The target is a DUF3077 domain-containing protein.

Target sequence: MQMDYATSASHLFDPDLPTASAVLVSLSCVATRYAVNPSEDLALLGCSLAQTLMAPEYAESGLIQTAAKQLLQDWQALLQAHQAMAMQQAITDGLPQSTTLQ

Starting minibinder: MKKKSSKSNKELLKLFMEIFEIIKEIKKKRAKSGDKEAKIQLRIFERIWELLMEMDEDDLEEFIEELKGAVSFLYELAIPLLRLGS

The two are predicted to dock like this:
């Protein structure tokens, strides 16, 4: 029901609602971290931030509402895929491959 | 000191923009090879960018101030992102 905003308190120095700019910095940071090291926790945080951006306090324009909805849908898709992969990997066990050049 | 604060804001925004472009290029290449996760991530980055481009000067200034709290995080990510692009 309540999102885990309290565990991310390092983004919020005040329990008051953040500004739209603060939410967008957080979204940018989460998306960048996810791009480097994907995780279920980051996808959950992306969902939470997109839901925050859908709040009426930030959606004075239809552009923000539309973008926030699309962001939520995309973060939810990443979350579901991450959970489905974890389940499939537990079942199929199995590719100890580590030879990637980076 | 005075030029440090003004130059720091411009350099920080430039670094942020460069990181976003690197990520978009990496995800675009992976999406072309069928990586569905990369395609979704590319859309997320494009949406965030669109919102940033719609910010007025006051909102963008506030964004940069908030970004200062994340500057070490951005530098830490630049090196792994360059490796992903190679």
């Amino acid at each position: 029901m309540q999102m885990d905003y309290a565990t991310s308190a390092s983004h919020l120095f005040d329990p008051d609602l953040p500004t739209a700019s603060a939410v967008l910095v957080s979204l940018s940071c989460v998306a960048t971290r996810y791009a480097v090291n994907p995780s279920e926790d980051l996808a959950l945080l992306g969902c939470s931030l997109a839901q925050t951006l859908m709040a009426p306090e930030y959606a004075e324009s239809g552009l923000i509402q539309t973008a926030a909805k699309q962001l939520l849908q995309d973060w939810q898709a990443l979350l579901q895929a991450h959970q489905a992969m974890a389940m499939q990997q537990a079942i199929t066990d199995g590719l100890p491959q580590s030879t990637t050049l980076q | 000191m005075k030029k440090k604060s003004s130059k720091s804001n411009k350099e920080l925004l430039k670094l942020f923009m460069e990181i976003f472009e690197i990520i978009k290029e990496i995800k675009k290449k992976r999406a072309k090879s069928g990586d569905k996760e990369a395609k979704i991530q590319l859309r997320i980055f494009e949406r965030i960018w669109e919102l940033l481009m719609e910010m007025d000067e006051d909102d963008l200034e506030e964004f940069i101030e908030e970004l200062k709290g994340a500057v070490s995080f951005l530098y830490e990510l630049a090196i792994p992102l360059l490796r992903l692009g190679s």

All structures and binding effects described here were predicted computationally, not measured.

## Candidate 1

Mutating the starting binder with Q41V, F45H, R47T and P80Q increased predicted affinity. On binder helix 2, Val41 kept the contact with target Tyr34 and added Ala35, while His45 lay against Ala31 and Thr32 instead of Ala31 and Ala35. Thr47 gave up arginine's hydrogen bond to target Gln70 but touched Ala67 and Leu71; Gln80 only grazed the target. Compact side chains may suit this largely nonpolar surface, though no mutation was tested alone. This candidate became the parent.

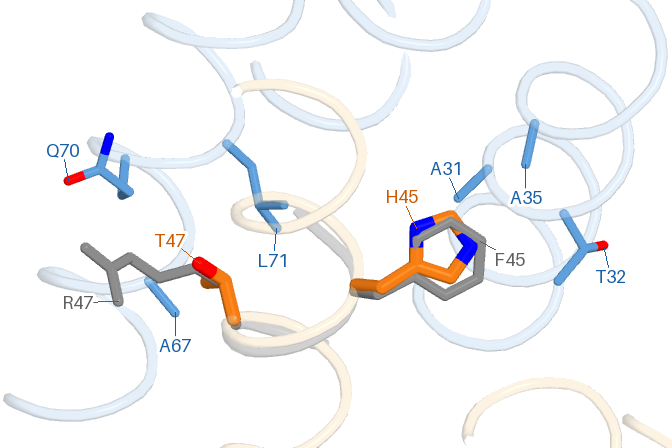
R47T and F45H near target Ala31, Thr32, Ala67 and Leu71, with old side chains in gray, new ones in orange and target residues in blue. Only one of the repeated predictions is pictured each time, with dashes for its possible hydrogen bonds; the text counts only contacts that most of the models share.

## Candidate 2

With F16Y, E37L and L67P, predicted affinity decreased sharply. Binder Tyr16 added a hydrogen bond to target Ser28, but Leu37 could not make glutamate's bond to Tyr34 and rested on Leu78 instead. Pro67 lost contact with target Val25 and, lacking a backbone amide hydrogen, may have distorted binder helix 3. The parent was kept.

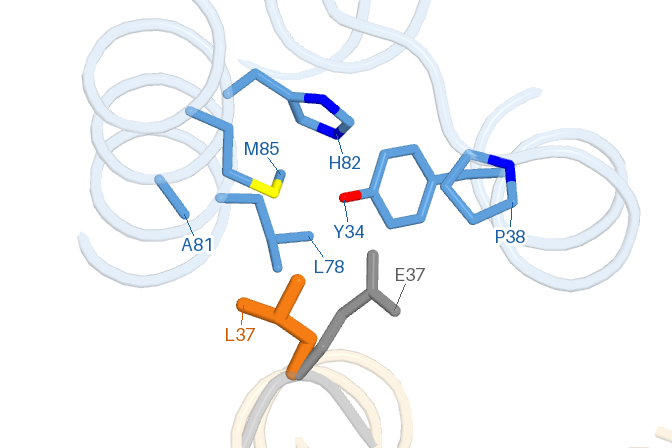
E37L with target Tyr34, Pro38 and Leu78.

## Candidate 3

I23L, E37R and F73E together decreased predicted affinity. Binder Leu23 lost isoleucine's hold on target Thr32 and Ala35, and Arg37 exchanged the Tyr34 hydrogen bond for contact with Leu78. Glu73 formed a salt bridge with target Arg33, apparently too little to offset the losses, so none was carried forward.

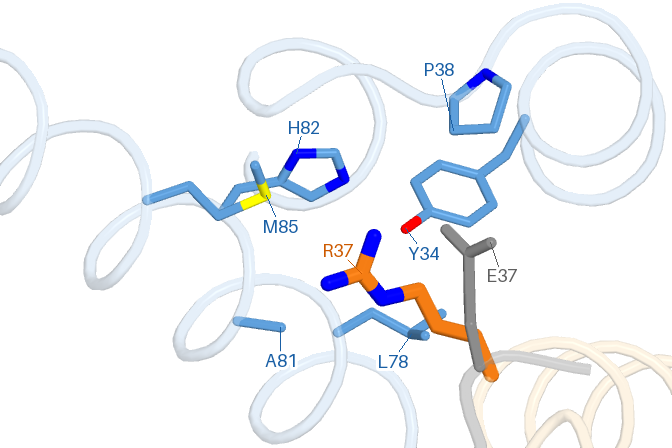
E37R with target Tyr34, Pro38 and Leu78.

## Candidate 4

Predicted affinity decreased with S33A, H45F, E50D and L51A. Binder Leu51 had nestled among target Leu24, Leu63, Ile64 and Ala67; alanine merely brushed Ala67, probably leaving this hydrophobic patch underfilled. Phe45 returned to its original contacts with target Ala31 and Ala35, while Ala33 and Asp50 made no lasting contact. The parent stayed.

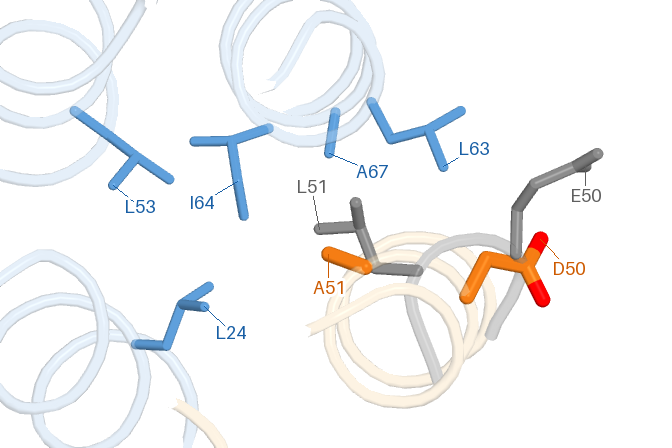
L51A and E50D near target Leu24, Leu63, Ile64 and Ala67.

## Candidate 5

Combining F16A, R43K, L51K and F63Q caused a large decrease in predicted affinity. Binder Lys51 lost target Ile64 and brought a charge to a nonpolar patch, a likely cost. Ala16 no longer reached target Ser28, and Gln63 left Leu24 and Val25 for Ser21 and Ala22. Lys43 preserved the salt bridge to target Asp74, making the lost hydrophobic packing the likelier cause. All four were discarded.

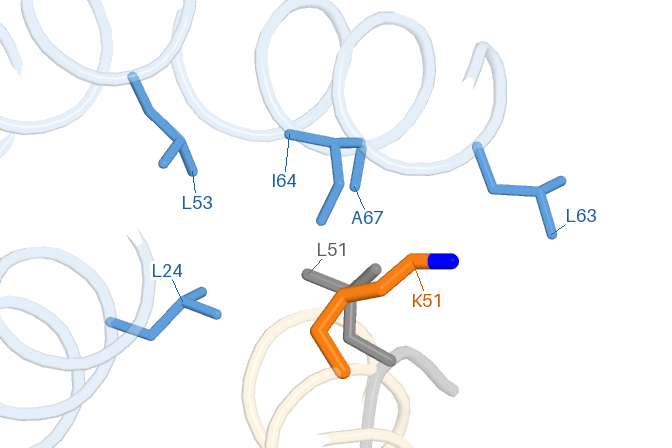
L51K with target Leu24, Leu63, Ile64 and Ala67.

## Candidate 6

The next candidate carried T47I, I48Y and E54D, and its predicted affinity decreased steeply. Binder Ile47 and Asp54 kept their predecessors' partners, while Tyr48 added contact with target Ala31 and a hydrogen bond to Trp75. However, binder Glu37 lost its bond to Tyr34, and His45 lost Thr32. The bulky ring may have shifted helix 2, a reminder that extra contacts need not mean a better fit. The parent remained.

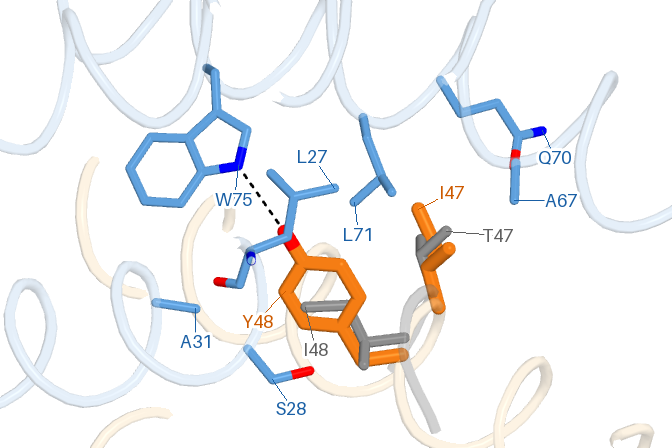
I48Y and T47I near target Leu27, Ala31, Leu71 and Trp75.

## Candidate 7

A large decrease in predicted affinity followed I48K, E54V and L77Y. Binder Ile48 had lain against target Leu27, Ser28 and Leu71; lysine kept only the serine, suggesting that a charge suited those leucines poorly. Tyr77 left target Thr32 and hydrogen-bonded to the Val36 backbone, while Val54 still touched Leu63. The set was dropped.

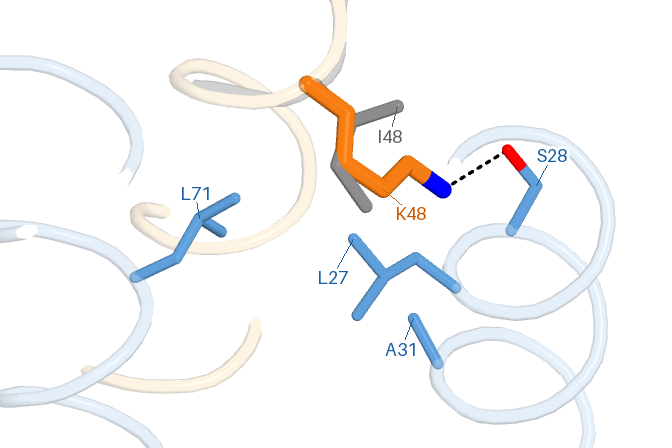
I48K with target Leu27, Ser28 and Leu71.

## Candidate 8

E50R, L51F, L67M and L81S decreased predicted affinity. Binder Phe51 stayed in the hydrophobic patch, trading target Leu63 for Leu53. Met67 retained target Val25, Ser81 touched Val36, and Arg50 remained peripheral. Binder Phe20 and Ile23, on helix 1, both lost target Thr32, perhaps because the larger ring reseated the binder. The parent was retained.

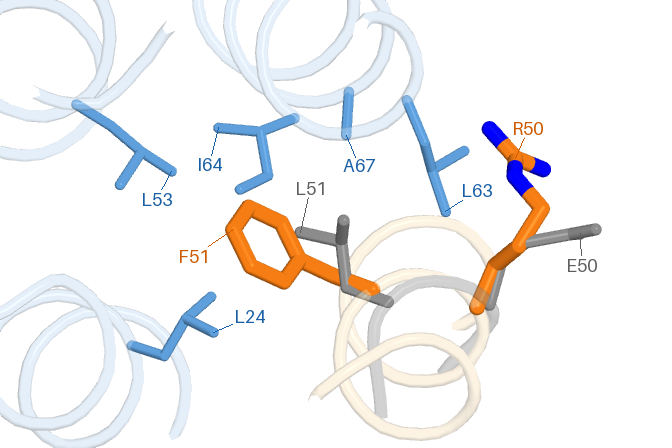
L51F and E50R near target Leu24, Leu53, Leu63 and Ile64.

## Candidate 9

Predicted affinity was essentially unchanged by K27L, S33K, E54G and I64L. Binder Leu27 lost lysine's hydrogen bond to the target's Ala35 backbone, but binder Arg30 formed one there, possibly compensating. Gly54 gave up most contact with target Leu63, and Lys33 and Leu64 stayed off the interface. Without a gain, the parent stood.

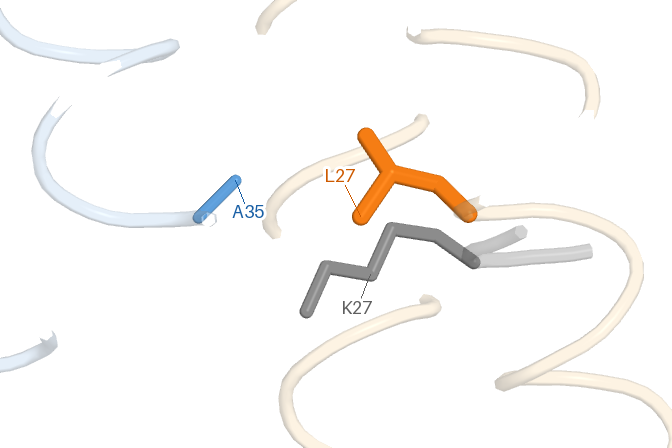
K27L beside target Ala35.

## Candidate 10

Introducing F20H, I40N and I44L greatly decreased predicted affinity. Binder His20 lost phenylalanine's contacts with target Ser28 and Thr32, and Asn40 kept Leu78 but lost Asp74. Leu44 met the same target residues as isoleucine: Leu71, Asp74 and Trp75. The two polar replacements were therefore the more obvious suspects, though leucine's different shape could also have mattered. None was kept.

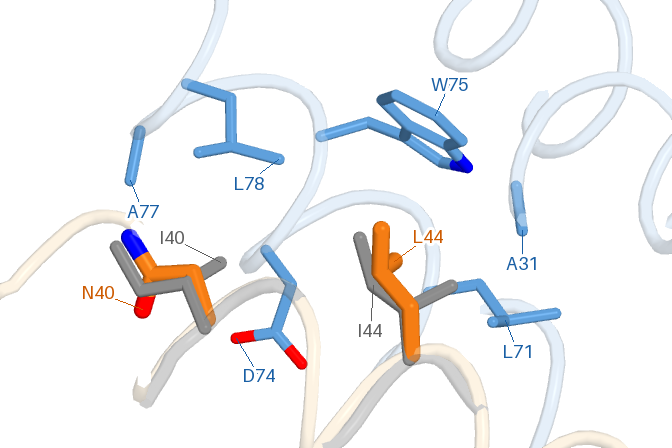
I44L and I40N near target Leu71, Asp74, Trp75 and Leu78.

## Candidate 11

For I44K, L51F, E54M and A70L, the decrease in predicted affinity was large. The binder could not be placed reliably on the target, so its new contacts were unknown. In the parent, binder Ile44 sat against target Leu71 and Trp75, where burying a lysine would plausibly be costly even with Asp74 nearby. The parent was unchanged.

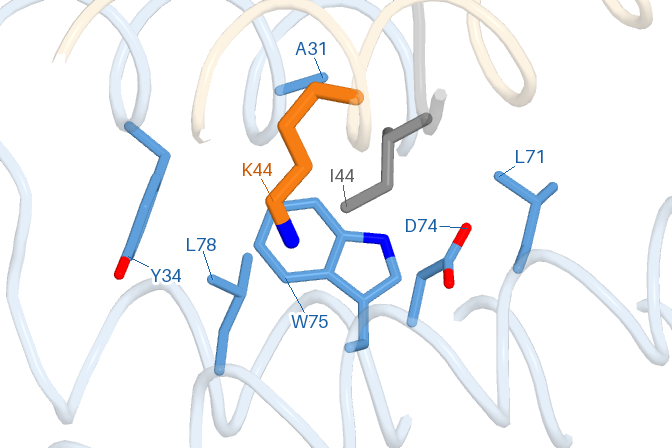
I44K, laid onto the parent's pose, near target Leu71, Asp74 and Trp75.

## Candidate 12

M55L, V71I and F73D increased predicted affinity. Binder Leu55, in the loop after helix 2, settled against target Leu24, which methionine had only skimmed. Asp73 replaced an aromatic contact with a salt bridge to target Arg33, as glutamate had in candidate 3. Ile71 made no stable contact, but binder Leu74 gained target Cys29 and Thr32. Closer packing and charge pairing may both have helped, and this candidate became the new parent.

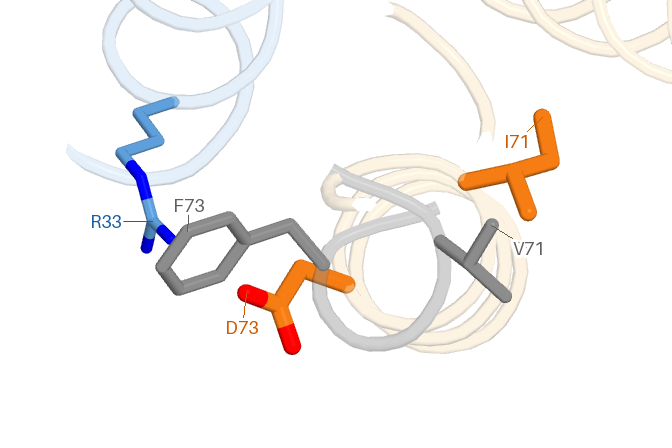
F73D and V71I with target Arg33.

## Candidate 13

Adding I40H, I44W, E66Y and A70L to that parent strongly decreased predicted affinity. Binder Trp44 left target Leu71, Asp74 and Trp75 for Ala31, suggesting it was too large for isoleucine's place. His40 kept its partners, Tyr66 added target Ser21, and Leu70 remained marginal. The binder also lost Glu37's hydrogen bond and Asp73's salt bridge. These mutations went no further.

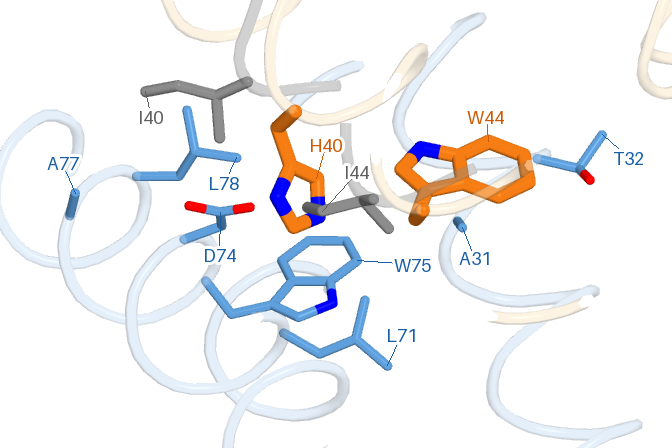
I44W and I40H near target Ala31, Leu71, Asp74 and Trp75.

## Candidate 14

E11K, A78T and L84Q left predicted affinity about where it was. None of these binder positions had held the target steadily, and afterward only Gln84 came close, skirting target Val36 and Asn37. Their peripheral location probably explained the tolerance, and the parent was kept.

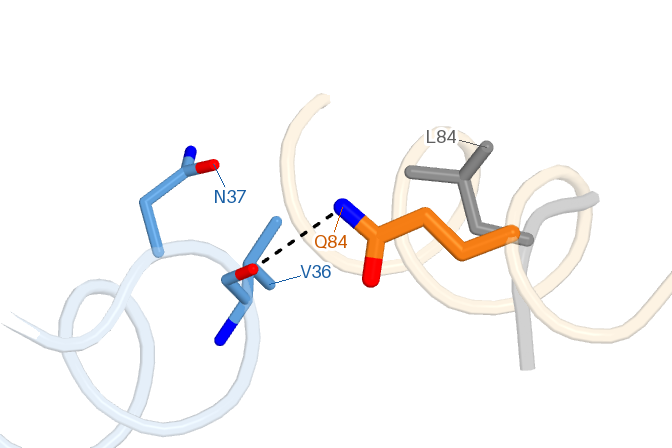
L84Q beside target Val36 and Asn37.

## Candidate 15

F20V, E62K and L77P brought a decrease in predicted affinity. Binder Val20 fell short of target Ser28, and Lys62 lost glutamate's hydrogen bond to Thr19. Pro77 still touched target Thr32, Arg33 and Val36, although proline may have strained helix 3. The parent again stayed.

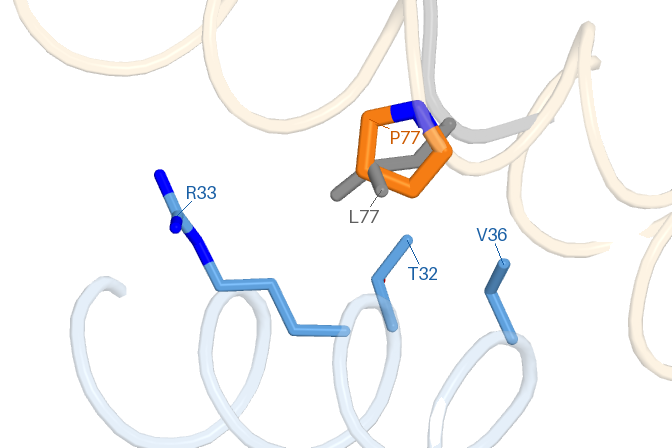
L77P with target Thr32, Arg33 and Val36.

## Candidate 16

Under E37K, I48V, E54K and L74Y, predicted affinity decreased substantially. Binder Lys37 lost the hydrogen bond to target Tyr34, and the shorter Val48 touched Ser28 in place of Leu27. Lys54 kept target Leu63. Tyr74 gained hydrogen bonds to the target backbone at Ser28 and Cys29, but these apparently did not make up for the losses, and the set was discarded.

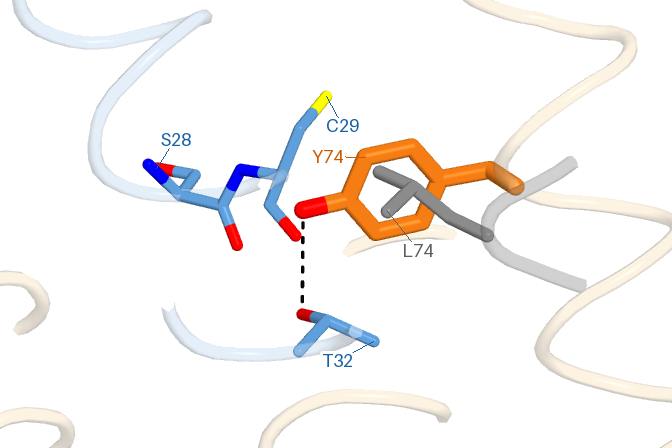
L74Y with target Ser28, Cys29 and Thr32.

## The final design

Candidate 12 was the best overall, combining Q41V, F45H, R47T, P80Q, M55L, V71I and F73D. Its interface was modelled confidently, and its predicted affinity was far above that of the starting binder.

Final sequence: MKKKSSKSNKELLKLFMEIFEIIKEIKKKRAKSGDKEAKIVLRIHETIWELLMELDEDDLEEFIEELKGAISDLYELAIQLLRLGS

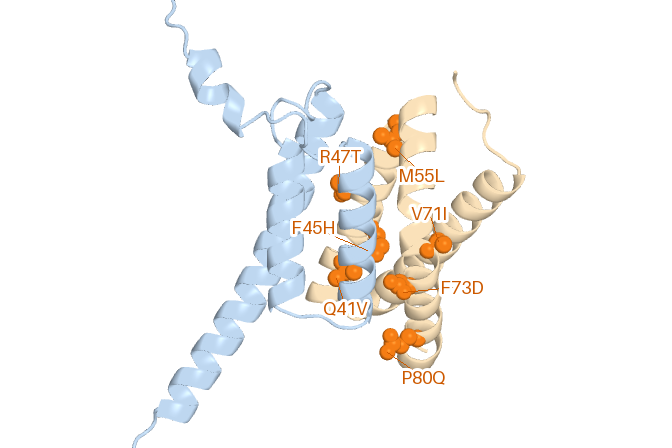
The final complex, with the target in pale blue, the binder in pale orange and side chains that differ from the start as orange spheres.

## What the predictions favor

Because mutations came in groups, each positional preference is an inference. The predictions favor medium-sized aliphatic side chains at the heart of the binder's interface: Ile44 against target Leu71 and Trp75, Ile48 against Leu27 and Leu71, and Leu51 against Leu24, Ile64 and Ala67. Candidates with charged, aromatic or smaller residues at these positions all had lower predicted affinity.

Around this core, the favored binder has compact Val41 and Thr47, His45 on target Ala31, and hydrophobic packing from Phe20 on Ser28, Ile40 on Leu78, Leu55 and Phe63 on Leu24, and Leu74 and Leu77 on Thr32. Its polar anchors pair Glu37 with target Tyr34, Arg43 with Asp74, Glu62 with Thr19 and Asp73 with Arg33.

The predictions weigh against replacing binder Glu37 or Phe20, putting proline at 67 or 77 in helix 3, and gaining hydrogen bonds through bulky tyrosines at the expense of existing contacts.